The target is human putative prolyl-tRNA synthetase associated domain-containing protein 1. The site of interest is a patch where several strands meet the surrounding loops and helices, presenting a mixture of hydrophobic side chains, charged groups and exposed backbone.

Target sequence: MAGAELGAALEQRLGALAIHTEVVEHPEVFTVEEMMPHIQHLKGAHSKNLFLKDKKKKNYWLVTVLHDRQINLNELAKQLGVGSGNLRFADETAMLEKLKVGQGCATPLALFCDGGDVKFVLDSAFLEGGHEKVYFHPMTNAATMGLSPEDFLTFVKMTGHDPIILNFD

The starting design is a helical minibinder of 68 residues: MSEFIKKIFKNSDEFKEQKIKEEFKKMDKYLDDEELEDKLHELFINLPGVTPSKESIKEYIKELREEQ

Predicted complex (target, then binder):
Amino acid sequence: MAGAELGAALEQRLGALAIHTEVVEHPEVFTVEEMMPHIQHLKGAHSKNLFLKDKKKKNYWLVTVLHDRQINLNELAKQLGVGSGNLRFADETAMLEKLKVGQGCATPLALFCDGGDVKFVLDSAFLEGGHEKVYFHPMTNAATMGLSPEDFLTFVKMTGHDPIILNFD
Amino acid sequence: MSEFIKKIFKNSDEFKEQKIKEEFKKMDKYLDDEELEDKLHELFINLPGVTPSKESIKEYIKELREEQ
């Protein structure tokens, strides 16, 4: 399966960087309500992930925030220098092309698949909240992977992405 | 109903679904399809931890219009 191959590729990348991870497997989940019973005991920061595009410049954005954040797309566009009304959700086809994951599986761990077309935005709470672990889907919505914030940043930078850190408080 | 959105509301708060439908009725009167898609997406991203695809939102709009 393509998902299993991508998961193995992710693990190889993390292993090459000597990054320690914790992985919890669970049934395939498509909603927060399905996911939380399996992962709510995991102490740390849990995420939601938005795959967006700039209507005019054909730029893609992956935006990772705490799972319970309230997001205003027009305010986010202003912070990112995108014209009012031009920041919108990208098609699933685009997400599959750039990040190799589909609906329900959006994750910053997929950035190793991007050849430079996706800009990454990270909620500062993942770095400044005192969390020992941050949690993301590891190329599948049938698992949740935890790693330290420092190791997560190392991984993201090694994929060729410099995260834009924003405060969503 | 899109399979993904149906799963969003499975065993979920029916109050949240009803509020989205109420907002849909108001917006459908005045917004074009592109604006409507964007606004519905914004409502869904602010539910805890869930972000449906653009394609799921389009399918949901079609189903809501058929219910009306």

Every structure and outcome here is computed rather than measured, with each mutation judged by how a model rates the resulting interface. Each variant is made from the running best and compared with it. At the outset that is the starting design, which the model cannot place on the target with any certainty.

The first variant, N46R in helix 3 of the binder, ranks as poorly as the start. A short neutral amide becomes a long, positively charged side chain that could form salt bridges, but neither version has a reliable docking arrangement, so there are no contacts to compare. The mutation is not kept.

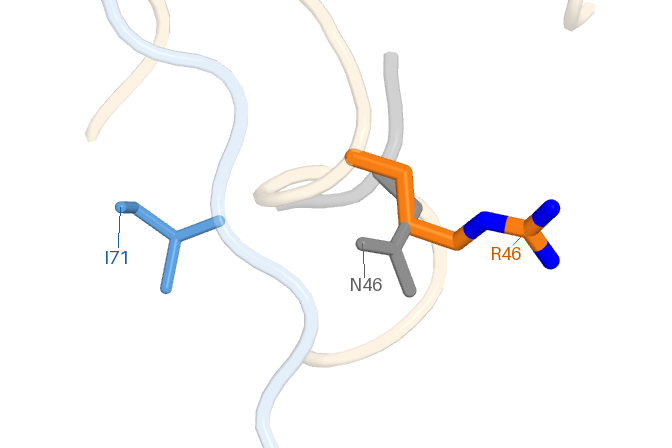
N46R near target Ile71, with the old binder laid onto the new pose and, as in all close-ups, the old side chain gray, the new one orange and target residues blue. Each close-up shows one of several predicted models, with close polar atoms joined by dashes; only those that persist from model to model count as bonds in the text.

Combining I8K in helix 1 with H41L and N46R in helix 3 leaves predicted binding unchanged. The binder gains positive charge and trades an imidazole for an aliphatic group, yet its position on the target remains unresolved.

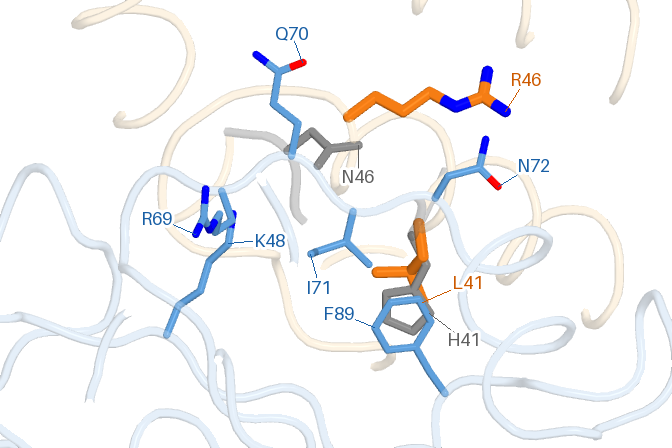
N46R and H41L with target Lys48, Arg69 through Asn72, and Phe89.

S12R, in the loop after the binder's first helix, also ranks level with the start. Arginine reaches much farther than serine, but the added reach and charge do not produce a well-defined complex.

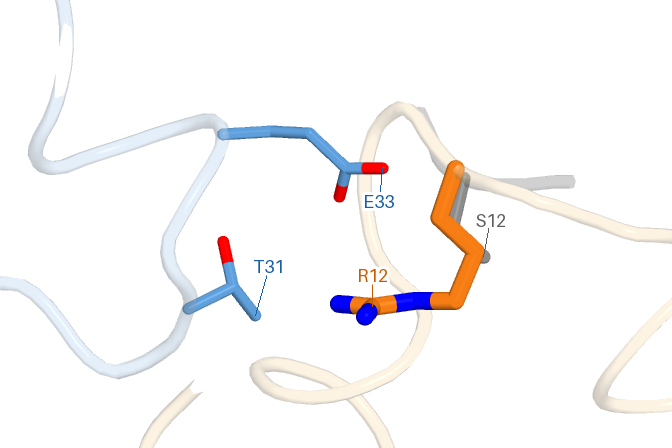
S12R with target Thr31 and Glu33.

With N46Y, predicted binding is again unchanged. Tyrosine offers helix 3 a broad aromatic face while retaining the ability to hydrogen bond, and the model still cannot settle where the binder belongs.

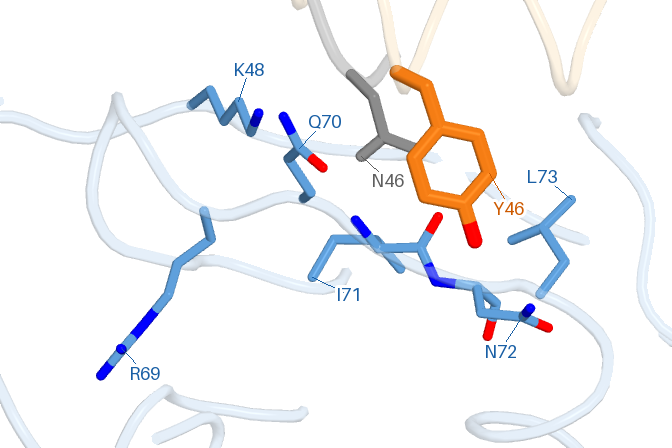
N46Y with target Lys48 and the stretch from Arg69 to Leu73.

N46L puts a purely hydrophobic residue at the same position and ranks no higher. Charged, aromatic and aliphatic replacements have now given the same result, which suggests that binder Asn46 is not the main limitation of the starting design.

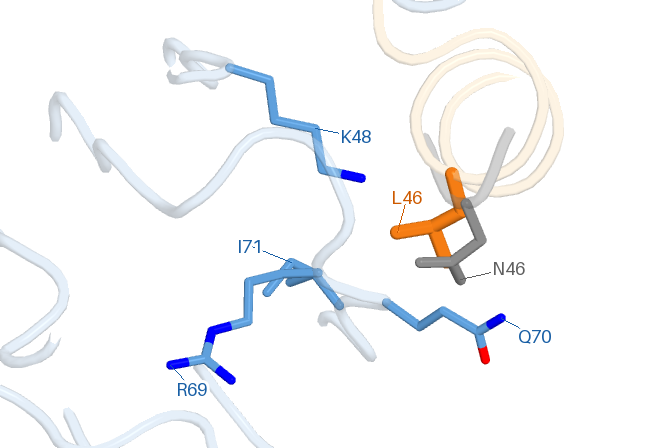
N46L with target Lys48, Arg69, Gln70 and Ile71.

One residue earlier in helix 3, I45E leaves the ranking as low as before. Swapping a hydrocarbon for a carboxylate is chemically drastic, but with neither design convincingly docked, the tie says little about what this position tolerates.

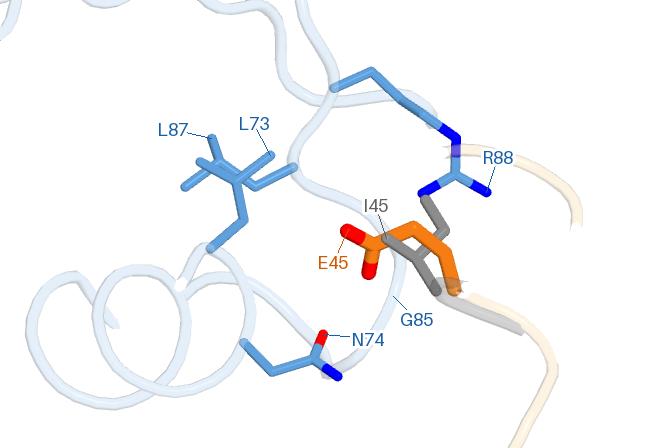
I45E, with the old binder laid onto the new pose, alongside target Leu73, Asn74, Gly85, Leu87 and Arg88.

The variant carrying S12N, P52Y and E55K brings no change in predicted binding. It alters two binder loops, removing a proline's backbone constraint from one, and reverses a charge in helix 4. The placement stays too uncertain to interpret.

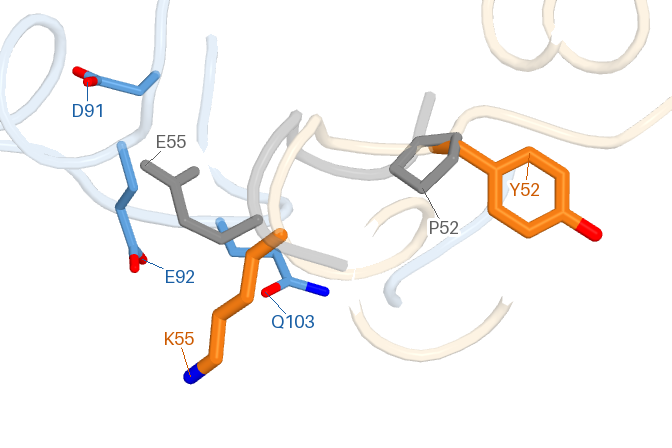
E55K and P52Y with target Asp91, Glu92 and Gln103.

F4V, near the beginning of helix 1, ranks as poorly as the running best. An aromatic ring gives way to a small branched side chain, and no dependable interface emerges.

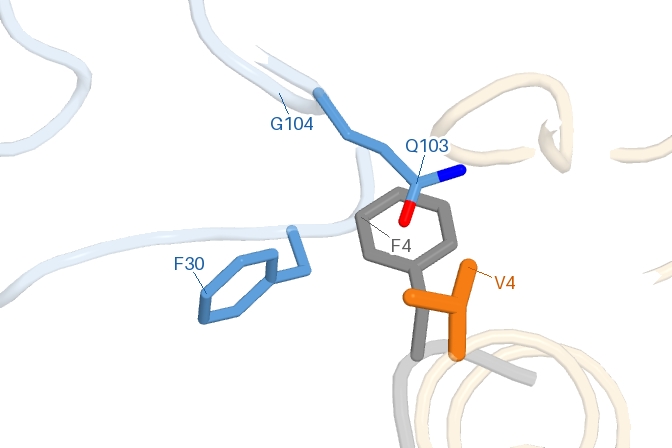
F4V with target Phe30, Gln103 and Gly104.

K54R in helix 4 leaves predicted binding unchanged. This conservative exchange keeps the positive charge and spreads it over a flat guanidinium group, and the binder's orientation remains in doubt.

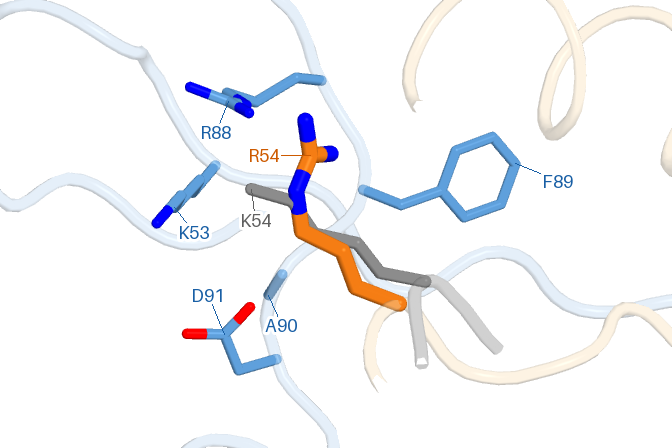
K54R with target Lys53 and Arg88 through Asp91.

H41I, N46R and S56D together rank no higher than the start. Helix 3 receives a branched hydrophobe and a positive charge, and helix 4 a negative charge, without yielding any contacts that can be trusted.

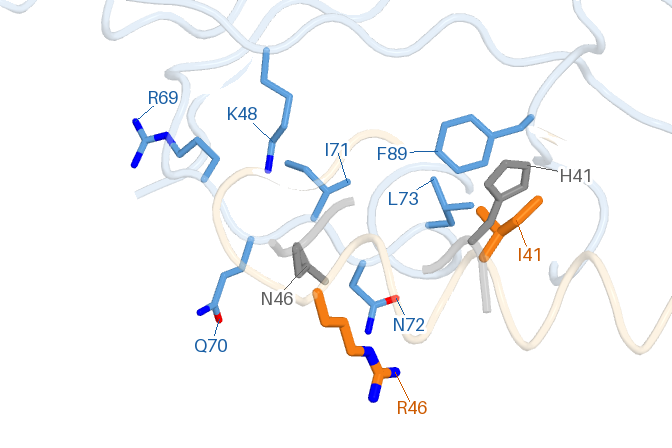
N46R and H41I with target Lys48, Arg69 through Leu73, and Phe89.

H41R on its own ranks about the same. A long cation in place of the histidine ring does not fix the binder on the target, and the starting design remains the running best.

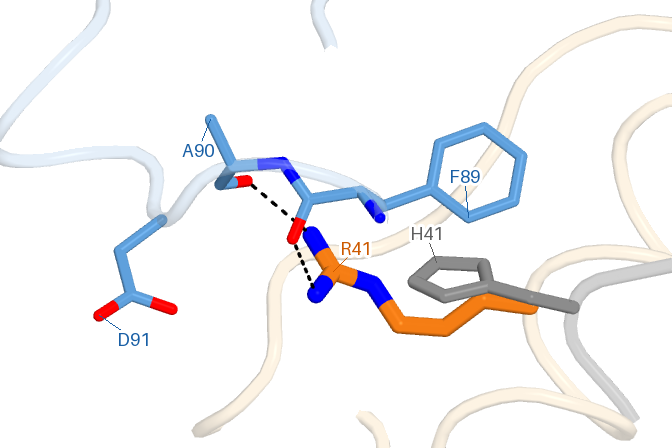
H41R with target Phe89, Ala90 and Asp91.

With K10N in helix 1, S53L in the loop before helix 4 and K54V in helix 4 itself, predicted binding is unchanged. The binder sheds two positive charges and gains two aliphatic side chains, but the model still finds no convincing way to dock it. None of the three mutations is kept.

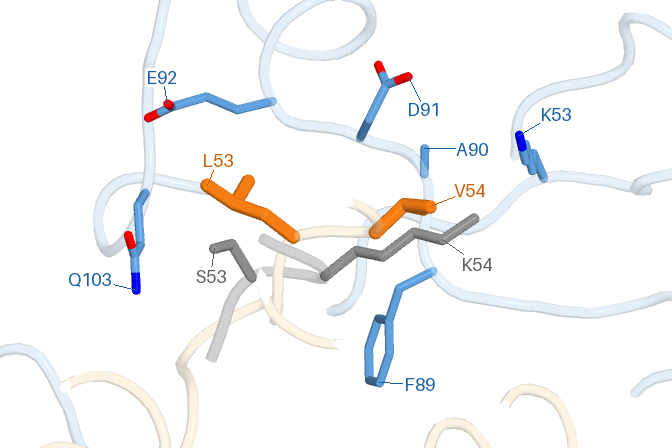
K54V and S53L with target Lys53, Phe89 through Glu92, and Gln103.

H41N ranks far higher and becomes the running best. The binder now adopts a defined position, with its Asn41 resting against Phe89 on a target strand. Since this is a single mutation, the gain belongs to position 41. One possibility is that a neutral side chain without a ring lets helix 3 settle beside the target's phenyl group in a way that histidine and arginine do not. Leucine and isoleucine also fit that description, but they were tried only alongside other mutations, so they are not clean comparisons. The contact itself is too modest to explain the size of the gain.

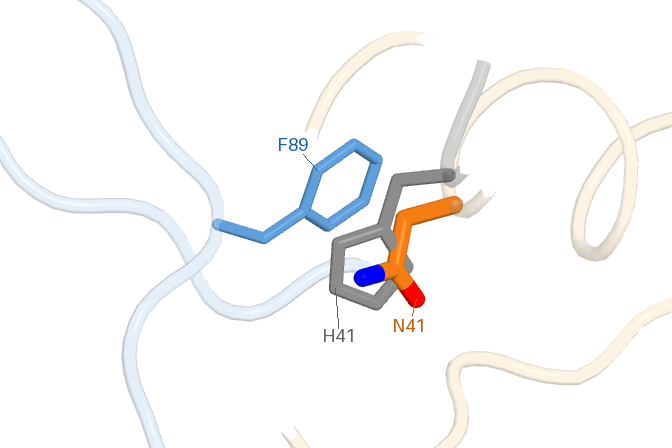
H41N with target Phe89.

Adding I45F improves predicted binding, and the mutation is carried forward with Asn41. Binder Ile45 already makes a backbone hydrogen bond to target Lys48 and lies against Lys48 and Leu50. Phenylalanine keeps all of that and extends to target Asn49, Val65 and Ile71. Leu50, Val65 and Ile71, together with the aliphatic stem of Lys48, offer a largely nonpolar surface, and the likely explanation is that the ring covers it more completely than isoleucine can.

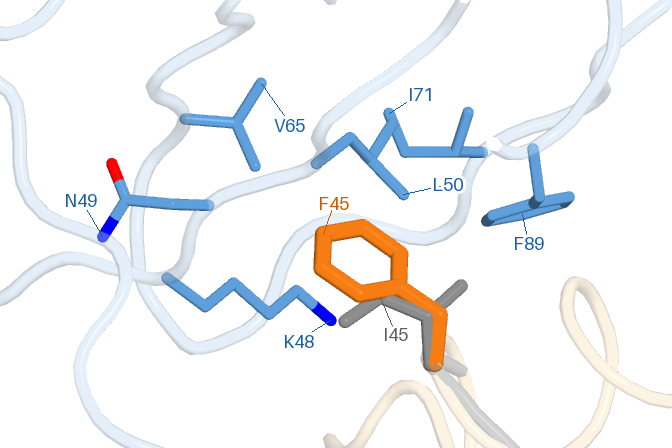
I45F with target Lys48, Asn49, Leu50, Val65, Ile71 and Phe89.

F45E sharply reduces predicted binding. The ring's contacts with the target's hydrophobic patch disappear, and the model loses its certainty about the whole complex. Glutamate would have to give up water to sit among those nonpolar side chains, and the nearby target Lys48 apparently does not compensate. The same residue made no difference in the starting design, presumably because there was no defined interface to lose. Phe45 stays.

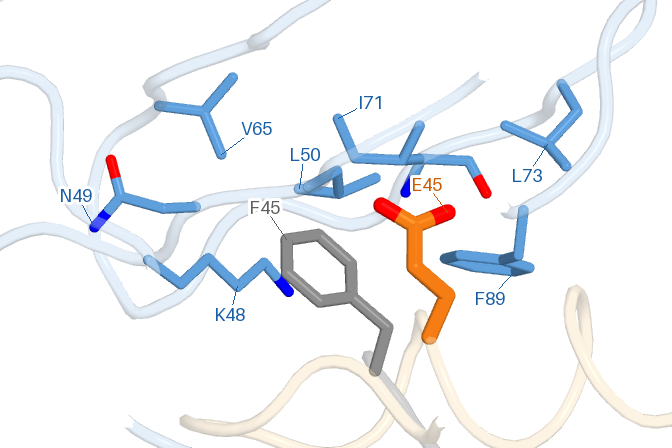
F45E with target Lys48, Asn49, Leu50, Val65, Ile71, Leu73 and Phe89.

The combination of S12K, K16Y and G49S ranks far lower and is discarded. In the running best, binder Ser12 hydrogen bonds to target Glu33, Lys16 in helix 2 forms a salt bridge with that same glutamate, and Gly49, in the loop after helix 3, makes a main-chain hydrogen bond with the backbone of target Val32. The variant can no longer be reliably placed. Tyrosine cannot supply the charge of Lys16, lysine is a poor geometric substitute for serine, and replacing glycine may disfavor the loop conformation that meets Val32. Any of these could be responsible, and this variant does not separate them.

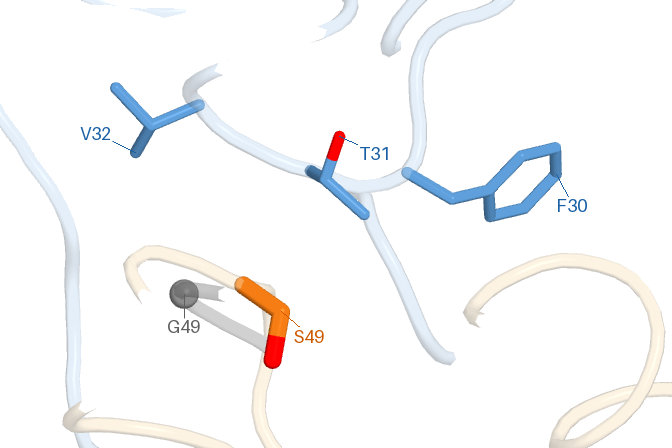
G49S with target Phe30, Thr31 and Val32.

With I5L, N41M and P48L, predicted binding is greatly improved, and all three enter the running best. Position 5 in helix 1 has no persistent contact with the target as either isoleucine or leucine. Binder Met41 lies against target Phe89, as asparagine did, and its flexible thioether is generally a good partner for an aromatic ring. Methionine is larger than asparagine, so small size cannot be the whole requirement here. At the end of helix 3, Leu48 retains the proline's contact with target Thr31 and its backbone hydrogen bond with Val32, but gives up both the packing and the backbone bond with Glu33.

The interface also shifts elsewhere. Binder Asn11 now meets target Glu34, and binder Ser53 lies against target Gln103 and hydrogen bonds to it through its backbone. Meanwhile, binder Ser12 loses its hydrogen bond to Glu33, Lys16 loses its close packing there while keeping the salt bridge, and Asp38 loses its hydrogen bond to the backbone of target Phe89. Removing the proline may let the end of the helix relax, or methionine may seat it better, but no single mutation can be credited.

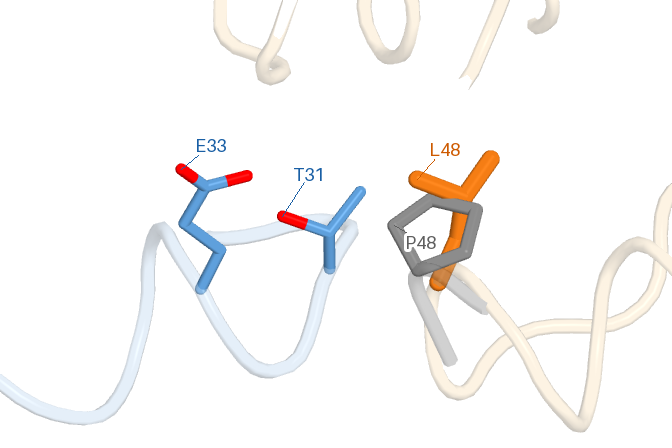
P48L with target Thr31 and Glu33.

I8Y in helix 1 ranks lower, so Ile8 is retained. The isoleucine touches target Thr31, whereas tyrosine reaches both Thr31 and Phe30. Binder Asn11 also gains a contact with target Glu33, and the hydrogen bonds from binder Ser12 to Glu33 and from Asp38 to the Phe89 backbone return. Against that, binder Phe4 loses target Phe30 and Gln103, and binder Lys7 loses Phe30. The bulkier ring may displace its neighbors along helix 1, and the new contacts evidently do not add up to a better predicted interface.

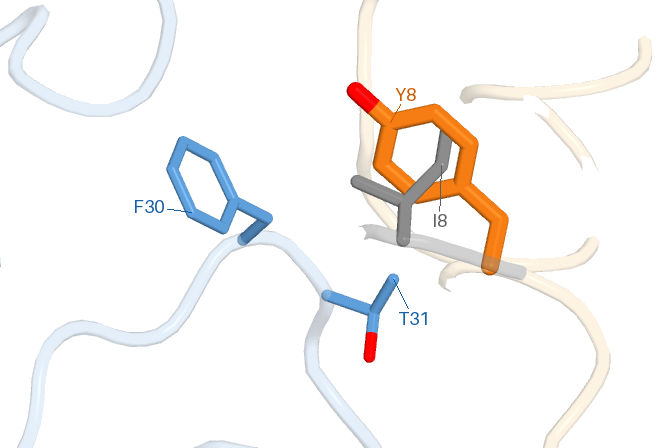
I8Y with target Phe30 and Thr31.

F4S leaves predicted binding essentially unchanged and is not adopted. Binder Phe4 rests against target Phe30 and Gln103, while serine only grazes Gln103. The contacts of binder Ile8 with Thr31 and Ser53 with Gln103 are lost as well. In exchange, binder Lys16 packs against target Glu33, Val50 meets Thr31, and Asp38 regains its hydrogen bond to the Phe89 backbone. These changes may roughly cancel. Phe4 therefore appears dispensable, which suggests that the loss of its contacts is not enough to explain the I8Y result.

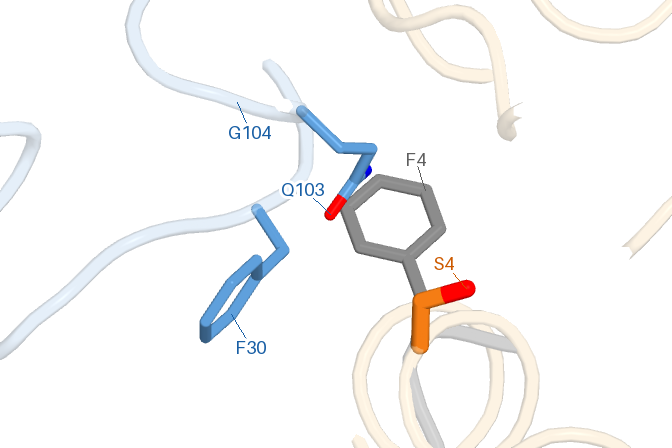
F4S with target Phe30, Gln103 and Gly104.

The best design overall carries I5L, H41M, I45F and P48L relative to the start, having reached Met41 by way of asparagine. It ranks far higher than the starting design, and its interface is predicted with confidence.

Final sequence: MSEFLKKIFKNSDEFKEQKIKEEFKKMDKYLDDEELEDKLMELFFNLLGVTPSKESIKEYIKELREEQ

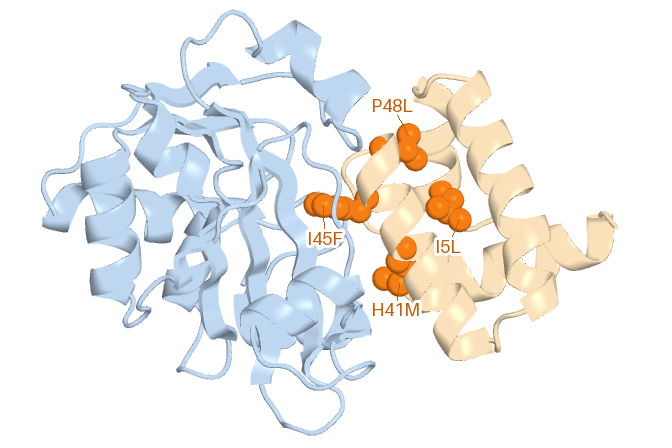
The whole final complex, with the target pale blue, the binder pale orange and the side chains that differ from the start shown as orange spheres.

The predictions favor an interface built around binder helix 3. The clearest preference is for a large hydrophobic side chain at position 45, against target Lys48, Asn49, Leu50, Val65 and Ile71, where phenylalanine outranks isoleucine. Position 41 faces target Phe89 and does well with asparagine or methionine, although methionine's own contribution is not isolated. Binder Asp38, Glu42, Thr51 and Lys54 also gather around Phe89, while binder Glu34 and Asp38 form salt bridges with target Arg88, and binder Asn46 hydrogen bonds with target Gln70 and the Ile71 backbone. Acidic residues at 34 and 38 and an amide at 46 look well matched, on the evidence of the modelled contacts alone.

Along target Phe30 to Glu34, the favored design has Leu48 making a backbone hydrogen bond with Val32, a positive charge at position 16 opposite Glu33, and a moderately sized aliphatic residue at position 8 against Thr31. Binder position 4 accepts either phenylalanine or serine. The predictions argue against glutamate at 45, histidine or arginine at 41, tyrosine at 8, and introducing S12K, K16Y and G49S together. Above all, they favor a binder that covers the target's hydrophobic strand surface while preserving the backbone hydrogen bonds and salt bridges around it.